Researcher: The target is a capsid protein, possibly just one domain of it: MIDKRLLTDTVTVSLAGEKDKWGKITYKEPFEIKFVRFDRSSIDKTTNTQSLTNITRNKSGTLFIYPKFNNVVVVDDSWLQANIKDKHGDYKVISFETNYFGNKVFSYELTVI

The starting design is an 86-residue minibinder: SMDEEENELLKGLTRELLSLGRGVIANYKASRAAGDKRQAAKDRKSAIKMRRHARMFAEMLNEPEFADLKRQVEAVLRELEALLAQ

The two are predicted to dock like this:
Amino acid sequence: MIDKRLLTDTVTVSLAGEKDKWGKITYKEPFEIKFVRFDRSSIDKTTNTQSLTNITRNKSGTLFIYPKFNNVVVVDDSWLQANIKDKHGDYKVISFETNYFGNKVFSYELTVI
Amino acid sequence: SMDEEENELLKGLTRELLSLGRGVIANYKASRAAGDKRQAAKDRKSAIKMRRHARMFAEMLNEPEFADLKRQVEAVLRELEALLAQ
């Protein structure tokens, strides 16, 4: 029953704030977005050699947000470098695309790593 | 229930996709028929994006409750595929 539904993911978003005195990104108050689709791609390099070099995992994903579902969510440049968290871990927003059909935003597609 | 609310939201979104998809098809047909190469290129990009969304929705609408909407999405998808193959 639960599988195969398009919009079953929930993520926590923390928008990037000002950098601290060491240049590290700080984060604003987190908020939850329900009814999204999060397509994850993970390269798991757990080999005997990789265990010696610590864990190097290349994560990427695409987060689909449909504003009609999500309480008037507007994705803009303030989302760049945001933290996206789900039950599998943390991801950083590196870019996004706004999908217009006519004069209406249908969806946002966020590329995360 | 939460499942019923999610299903009604998904139905609403699917109906919006269908309305927008039919509009994209009409716009691309019109710009091609008019010979407006610049506008047709823009409309083709919109059609390619709509095809991707229609494919996603068609794959996800698997519950019997969505069967009619799925058929409609598949019809839009087939028309987009035919149009883009030209």
């Amino acid at each position: 029953m639960i599988d195969k539904r398009l919009l079953t993911d929930t993520v926590t978003v923390s928008l990037a704030g000002e950098k601290d005195k060491w240049g590290k990104i700080t984060y604003k108050e987190p908020f939850e977005i329900k009814f999204v689709r999060f397509d994850r791609s993970s390269i798991d390099k757990t080999t005997n050699t990789q265990s010696l070099t610590n864990i190097t995992r290349n994560k990427s994903g695409t987060l689909f947000i449909y504003p009609k579902f999500n309480n008037v969510v507007v994705v803009d440049d303030s989302w760049l470098q945001a933290n996206i968290k789900d039950k599998h871990g943390d991801y950083k927003v590196i870019s996004f695309e706004t999908n217009y059909f006519g004069n209406k935003v249908f969806s946002y597609e966020l590329t995360v790593i | 229930s939460m499942d019923e609310e999610e299903n009604e939201l998904l139905k609403g979104l699917t109906r919006e996709l269908l309305s927008l998809g039919r509009g994209v098809i009409a716009n691309y047909k019109a710009s091609r028929a008019a010979g407006d190469k610049r506008q047709a290129a823009k409309d083709r990009k919109s059609a390619i994006k709509m095809r991707r969304h229609a494919r996603m929705f068609a794959e996800m609408l698997n519950e019997p409750e969505f069967a009619d909407l799925k058929r409609q999405v598949e019809a839009v998808l087939r028309e987009l595929e035919a149009l883009l193959a030209q």

Where does it sit?

Modeller: Two binder helices cover the target's hydrophobic L6, L7, F35, F64, Y66, F69, F101 and F106. The target's R5, K68, K104, E97 and E109 offer charged partners. All structures and binding outcomes here are computed rather than measured.

Researcher: Binder L9 rests on target F35 and F69. Binder H53 contacts N99, F101 and F106 and hydrogen-bonds to S107. After L9→N and H53→F, does binding go down?

Modeller: No, predicted binding rises greatly, and this mutant becomes the current lead. N9 retains only F69. F53 gives up the hydrogen bond but adds target F64, while binder K49 gains a hydrogen bond to N99. Phenylalanine plausibly suits these aromatic surroundings, though neither mutation is tested alone.

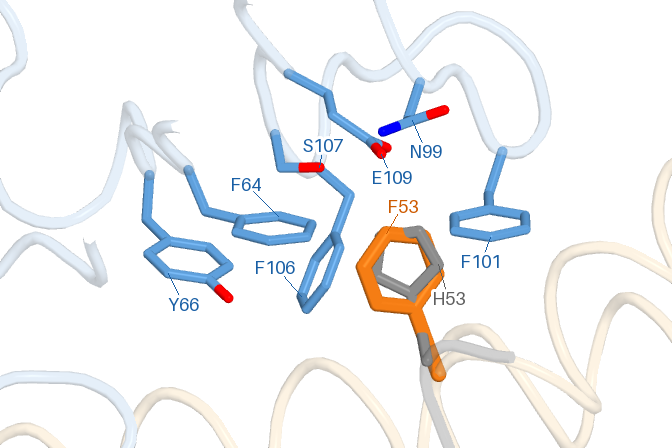
H53→F near target F64, N99, F101 and F106, with the old side chain gray, the new one orange and target residues blue. Each close-up shows one of several predicted models, with close polar atoms joined by dashes; some don't hold up in repeat predictions, and the text doesn't count them.

Researcher: Binder G12, in the first helix, only grazes target K68. G12→Y: keep or toss?

Modeller: Toss; predicted binding worsens. The tyrosine hydrogen-bonds to K68 and lies against K68 and F69, so the contacts don't explain the loss.

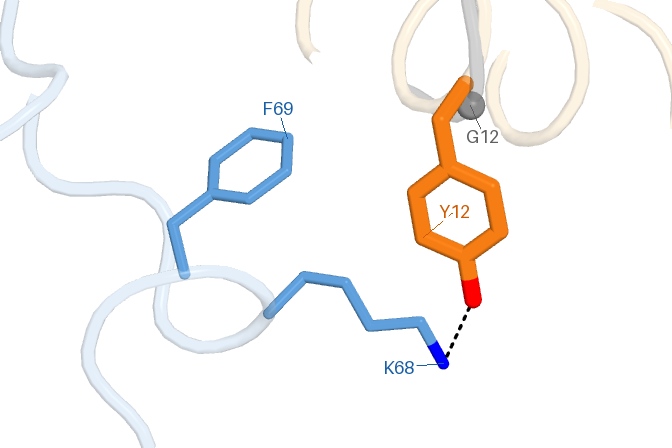
G12→Y beside target K68 and F69.

Researcher: Binder S46, in the second helix, just brushes target F101. Is S46→V tolerated without loss of affinity?

Modeller: No, predicted affinity falls sharply. Valine meets F101, but binder L10 and F57 lose target L6, and binder L13 loses L7. The branched side chain may nudge the binder out of position.

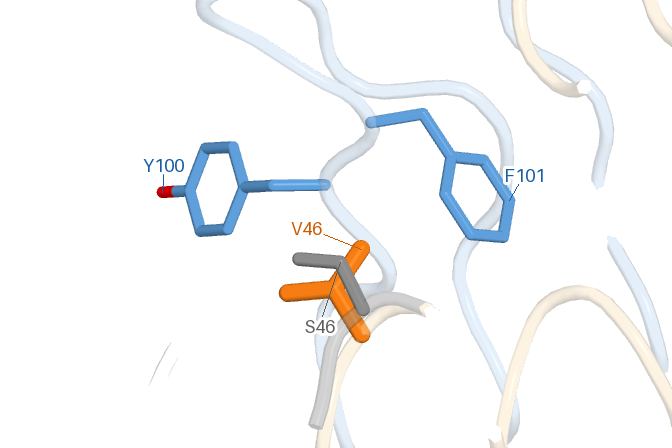
S46→V near target Y100 and F101.

Researcher: Binder E5 touches target F35, and E16 forms salt bridges with target K68 and K104. Does binding drop after E5→F and E16→N?

Modeller: Yes, steeply in the prediction. F5 still touches F35, but N16 hardly reaches K68 or F106. Binder N9 also loses F69, and F53 loses F64. Lost charge pairing is a likely contributor, though either mutation could be responsible.

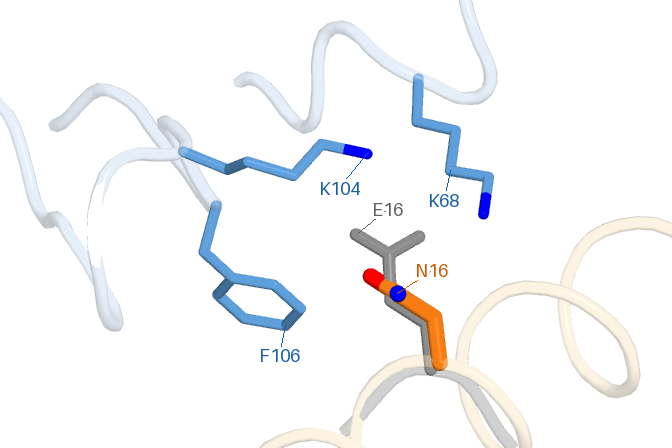
E16→N near target K68, K104 and F106.

Researcher: Binder L13 nestles among target L7, Y66, F69 and F106, and L20 lies against F101 and F106. L13→F with L20→R: keep or toss?

Modeller: Toss; modelled binding is far worse. The mutant cannot be placed reliably, so its contacts are unknown. The ring may crowd its pocket, or the arginine's charge may suit the aromatic patch poorly.

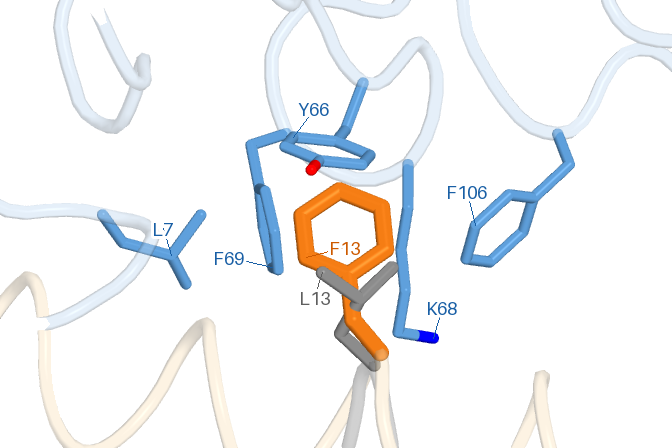
L13→F laid onto the earlier design's pose, among target L7, Y66, F69 and F106.

Researcher: In the current lead, binder E6 only skims target R5, L7, T8 and F35. Is E6→R tolerated?

Modeller: Yes, and predicted affinity even improves, making this the current lead. R6 hydrogen-bonds to the backbone of target L6 and lies along L7, T8 and F35. Binder M60 also gains K4, and E63 gains R5. Arginine's reach and hydrogen bonding seem to outweigh the like charge of nearby R5.

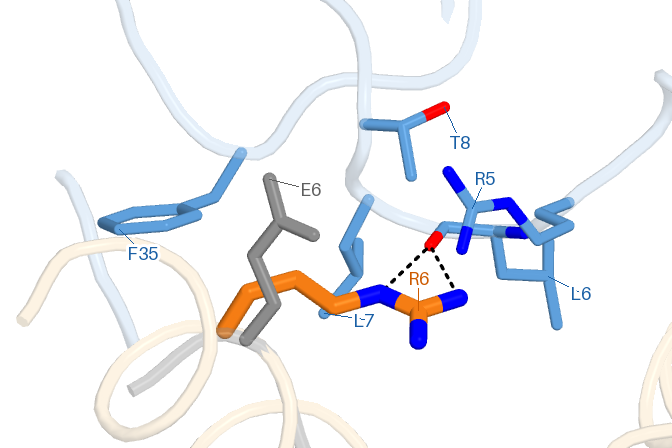
E6→R near target R5, L6, L7, T8 and F35.

Researcher: Binder E16 now pairs with target K104, and F57 sits on target L6 and F106. Does binding go down with E16→N and F57→D?

Modeller: Yes, a large drop is predicted. N16 only grazes F106, D57 has no stable partner, and the first helix loses contacts with target L6 and L7. Removing a salt bridge and putting charge beside hydrophobic residues could each hurt.

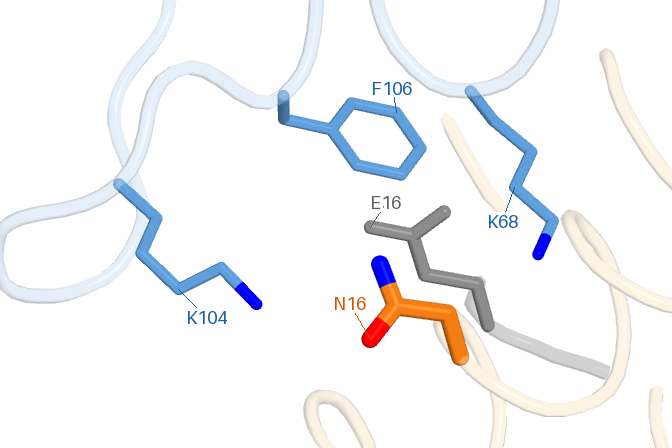
E16→N beside target K68, K104 and F106.

Researcher: Binder M60, ending the second helix, touches target K4, R5, L6 and R37. M60→G: keep or toss?

Modeller: Keep; predicted binding improves, and this becomes the current lead. Glycine scarcely reaches K4, R5 and L6, but binder L61 now settles on L6. Removing bulk may let that neighbouring loop residue approach.

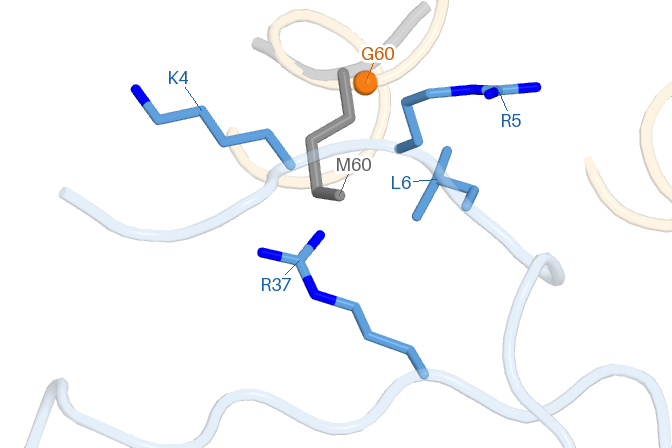
M60→G near target K4, R5, L6 and R37.

Researcher: Binder S46 still brushes target F101. Is S46→G tolerated?

Modeller: Yes, with predicted affinity about unchanged, so the current lead retains serine. Glycine brushes F101 too. Given the valine result, small size probably matters more here than the hydroxyl.

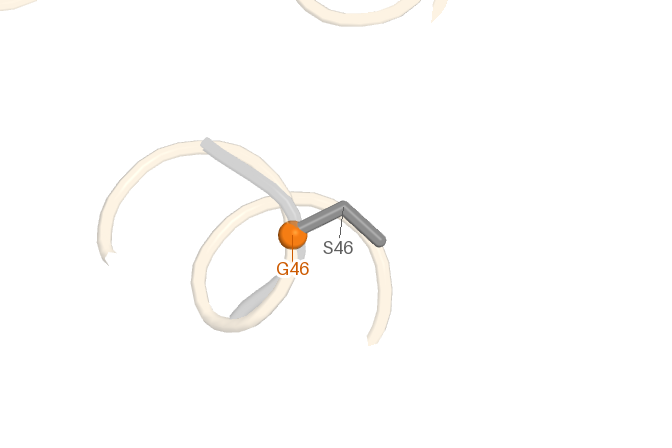
S46→G, with no target residue close enough to be drawn.

Researcher: Binder L17 leans on target F106. Does binding fall after L17→A?

Modeller: Yes, modelled binding falls. Alanine still touches F106 and binder E16 gains a salt bridge to K68, but L61 loses target L6. The shorter side chain probably covers F106 less fully.

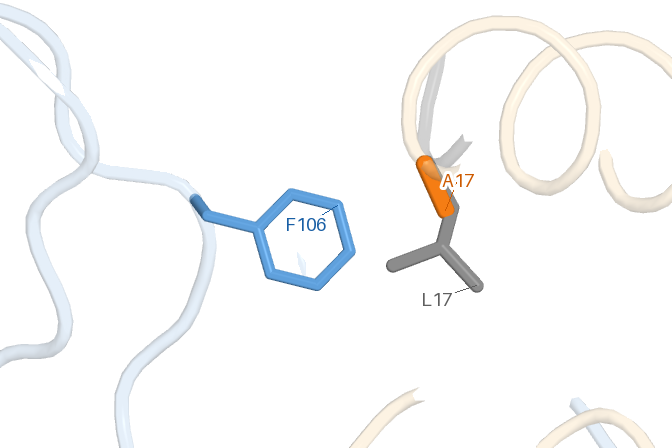
L17→A beside target F106.

Researcher: Binder K49 forms a salt bridge with target E97, hydrogen-bonds to N99 and lies along N99 and F101. K49→Y: keep or toss?

Modeller: Toss; binding is expected to be far weaker. Tyrosine retains only F101, although binder E16 gains the K68 salt bridge. A neutral, rigid ring apparently cannot replace lysine's flexible chain and charged tip.

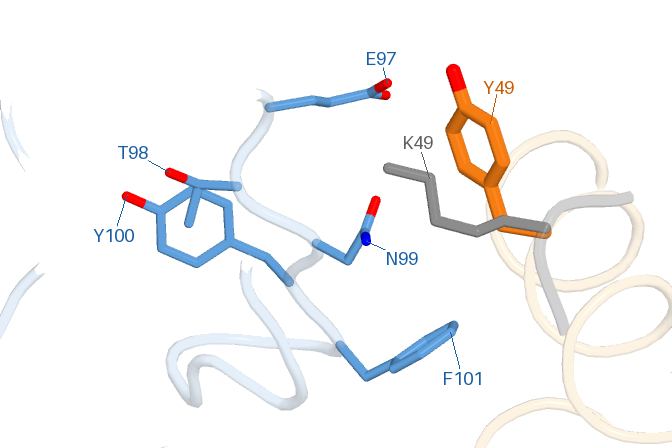
K49→Y near target E97, N99 and F101.

Researcher: Besides those K49 contacts, binder R52 pairs with target E109. Are K49→L and R52→V tolerated together?

Modeller: No, predicted affinity declines. L49 touches N99 and F101 without the polar bonds, and V52 has no lasting contact. Binder E16 again gains K68, but L20 loses F106 and V24 loses F101. The target's glutamates probably favor positive partners, though the two effects aren't separated.

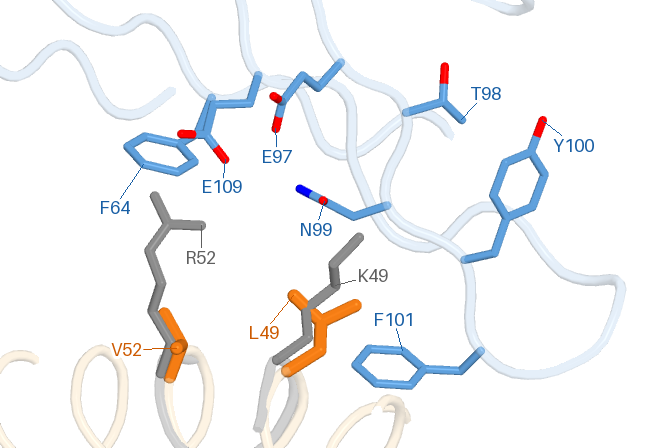
K49→L and R52→V near target E97, N99, F101 and E109.

Researcher: Binder N9 touches target F69, and L13 contacts L7, Y66, F69 and F106. After N9→V and L13→V, does binding go down?

Modeller: No, it is predicted to rise, and both mutations enter the current lead. V9 switches to F35, while V13 keeps leucine's partners. Binder D3 and E16 gain salt bridges to R5 and K68, R6 trades L7 for R5, and F57 loses F106. A hydrophobic residue beside F35 may help.

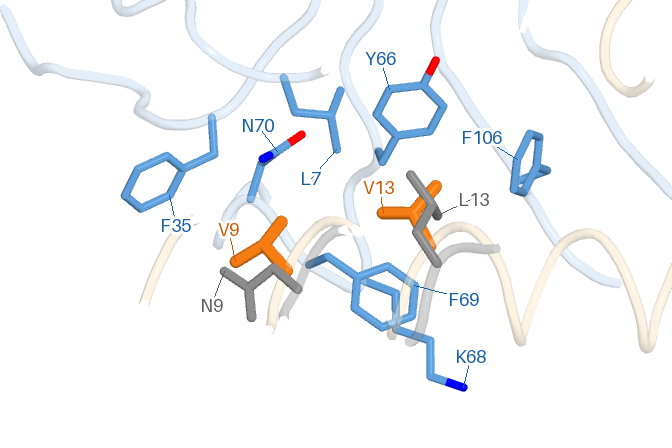
N9→V and L13→V among target L7, F35, Y66, F69 and F106.

Researcher: Binder L10 rests on target L6 and L7, and V24 on F101. L10→Y with V24→L: keep or toss?

Modeller: Toss; computed binding worsens greatly. Y10 keeps the same partners, but L24 hardly meets F101. Binder D3 and R6 lose contacts with target R5, and L61 with L6. Extra bulk at either position may disturb the fit.

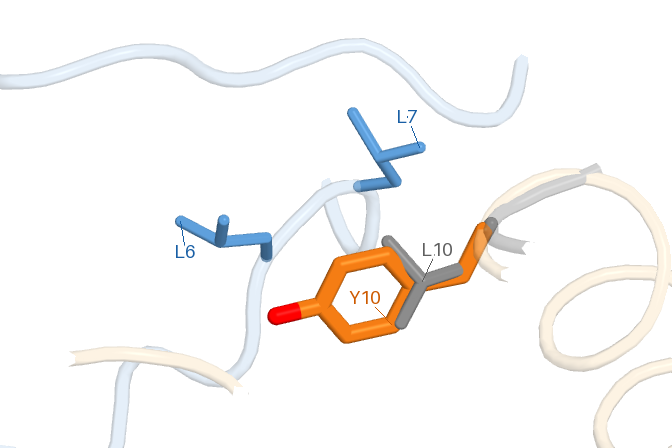
L10→Y beside target L6 and L7.

Researcher: Binder R6 touches target R5 and F35 and bonds to the L6 backbone, while L20 covers F101 and F106. Are R6→D and L20→W tolerated?

Modeller: No, predicted affinity drops heavily. D6 retains only F35, and W20 touches F101 and G102, leaving F106. Binder M2, E16 and L61 also lose contacts. Aspartate's side chain cannot donate that hydrogen bond, and tryptophan may be too large; either could explain it.

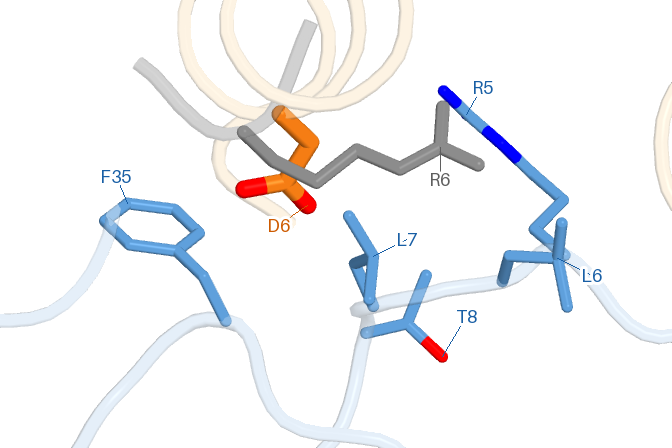
R6→D near target R5, L6 and F35.

Researcher: Binder D3 pairs with target R5, and V13 sits among L7, Y66, F69 and F106. Does binding fall with D3→E and V13→L?

Modeller: No, predicted binding stays about level, and the current lead stands. Both positions keep their partners. Elsewhere, gains and losses seem to balance, as when binder F57 trades target L6 for F106.

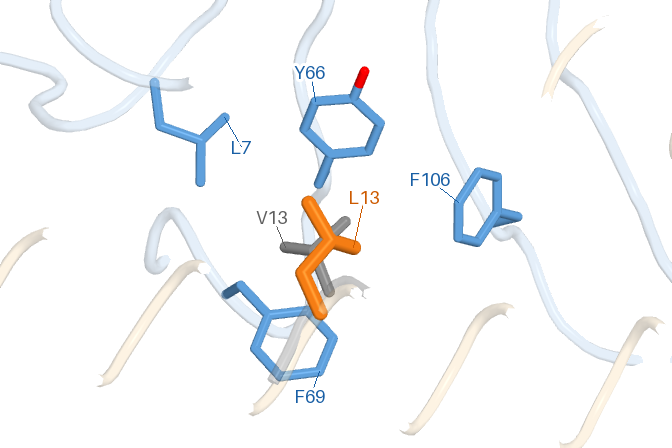
V13→L among target L7, Y66, F69 and F106.

Researcher: And binder D3→E alone, at that salt bridge to target R5: keep or toss?

Modeller: Either; predicted binding is essentially unaffected, so D3 stays. Glutamate preserves the bridge. This implies that V13→L is roughly neutral too, and hints that N9→V drives the earlier paired gain.

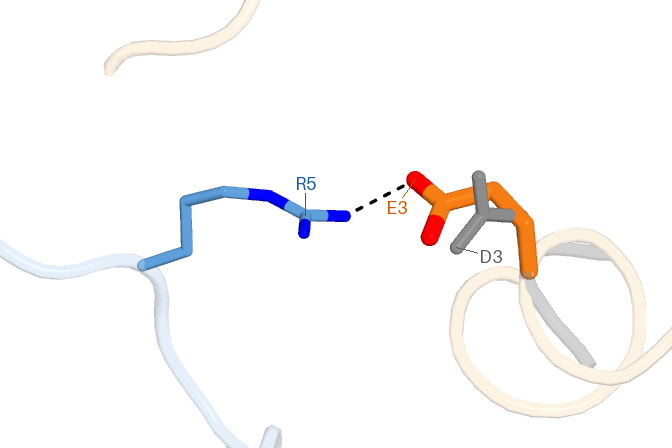
D3→E beside target R5.

Researcher: Binder E5 touches target F35, and E63, in a loop, forms a salt bridge with target R5. Are E5→D and E63→F tolerated?

Modeller: No, modelled affinity decreases. D5 still touches F35, and F63 meets R5 without charge pairing. Binder D3 loses its bridge and V13 loses L7, although R6 gains L7 and F57 gains F106. Poorer charge compensation around R5 is a plausible cause, but isn't isolated.

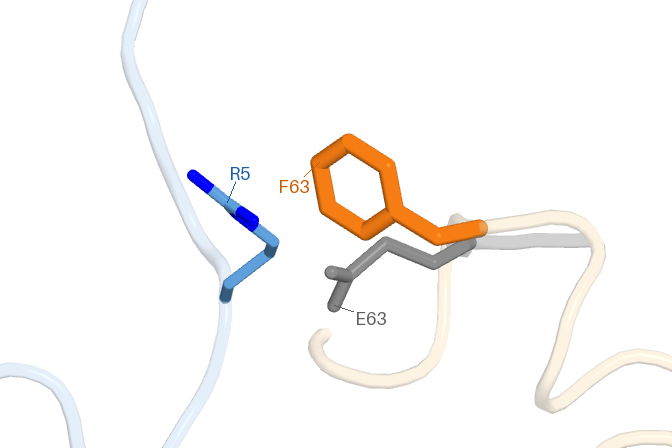
E63→F beside target R5.

Researcher: Binder D3 pairs its charge with target R5. Does binding go down after D3→N?

Modeller: No, it is predicted to stay about level, and the current lead is unchanged. Asparagine hydrogen-bonds to R5, suggesting that a neutral polar partner suffices here.

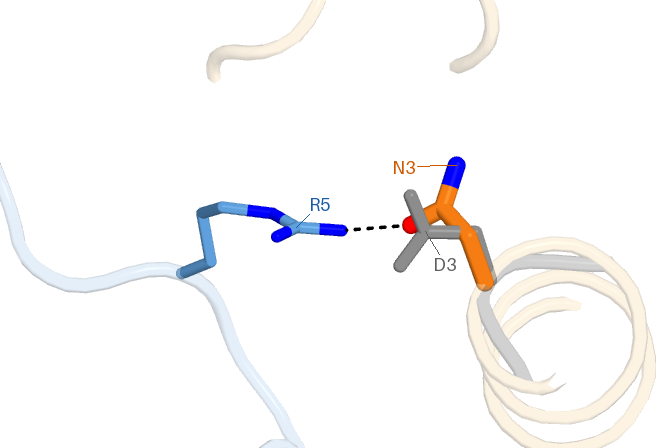
D3→N beside target R5.

Researcher: Which design is best overall?

Modeller: The one carrying E6→R, L9→V, L13→V, H53→F and M60→G. It has a confidently modelled interface and is predicted to bind far better than the start: SMDEERNEVLKGVTRELLSLGRGVIANYKASRAAGDKRQAAKDRKSAIKMRRFARMFAEGLNEPEFADLKRQVEAVLRELEALLAQ

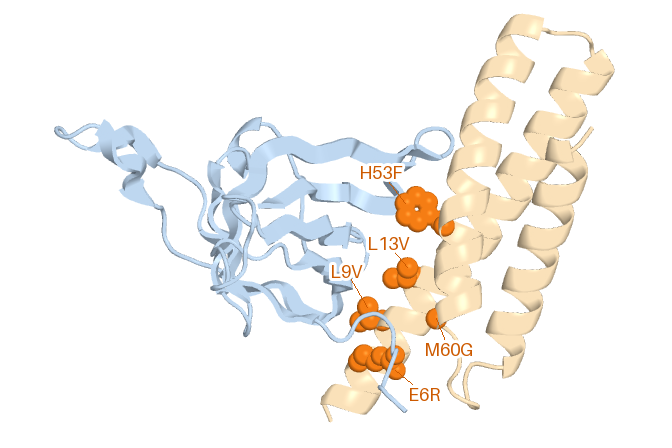
The final complex, with the target pale blue, the binder pale orange and side chains that differ from the start as orange spheres.

Researcher: What does this target want from a binder?

Modeller: The predictions favor a closely fitted hydrophobic core. On the binder's first helix, that means valine at 9, valine or leucine at 13, and leucines at 10, 17 and 20, covering target L6, L7, F35, Y66, F69, F101 and F106. On the second, phenylalanine at 53 faces F64, F101 and F106, and another at 57 faces L6 and Y66.

Around that core, they favor arginine at binder position 6 for the target backbone, acids at 16 and 63 for K68 and R5, and an acid or amide at 3. Lysine at 49 and arginine at 52 suit the region around target E97 and E109, although only R52 retains its salt bridge in the final model.

Small residues are favored at binder positions 46 and 60. The predictions argue against tyrosine at 12 or 49, valine at 46 and alanine at 17. Paired mutations also caution, less directly, against enlarging the first helix's core residues or putting charge onto the hydrophobic patch.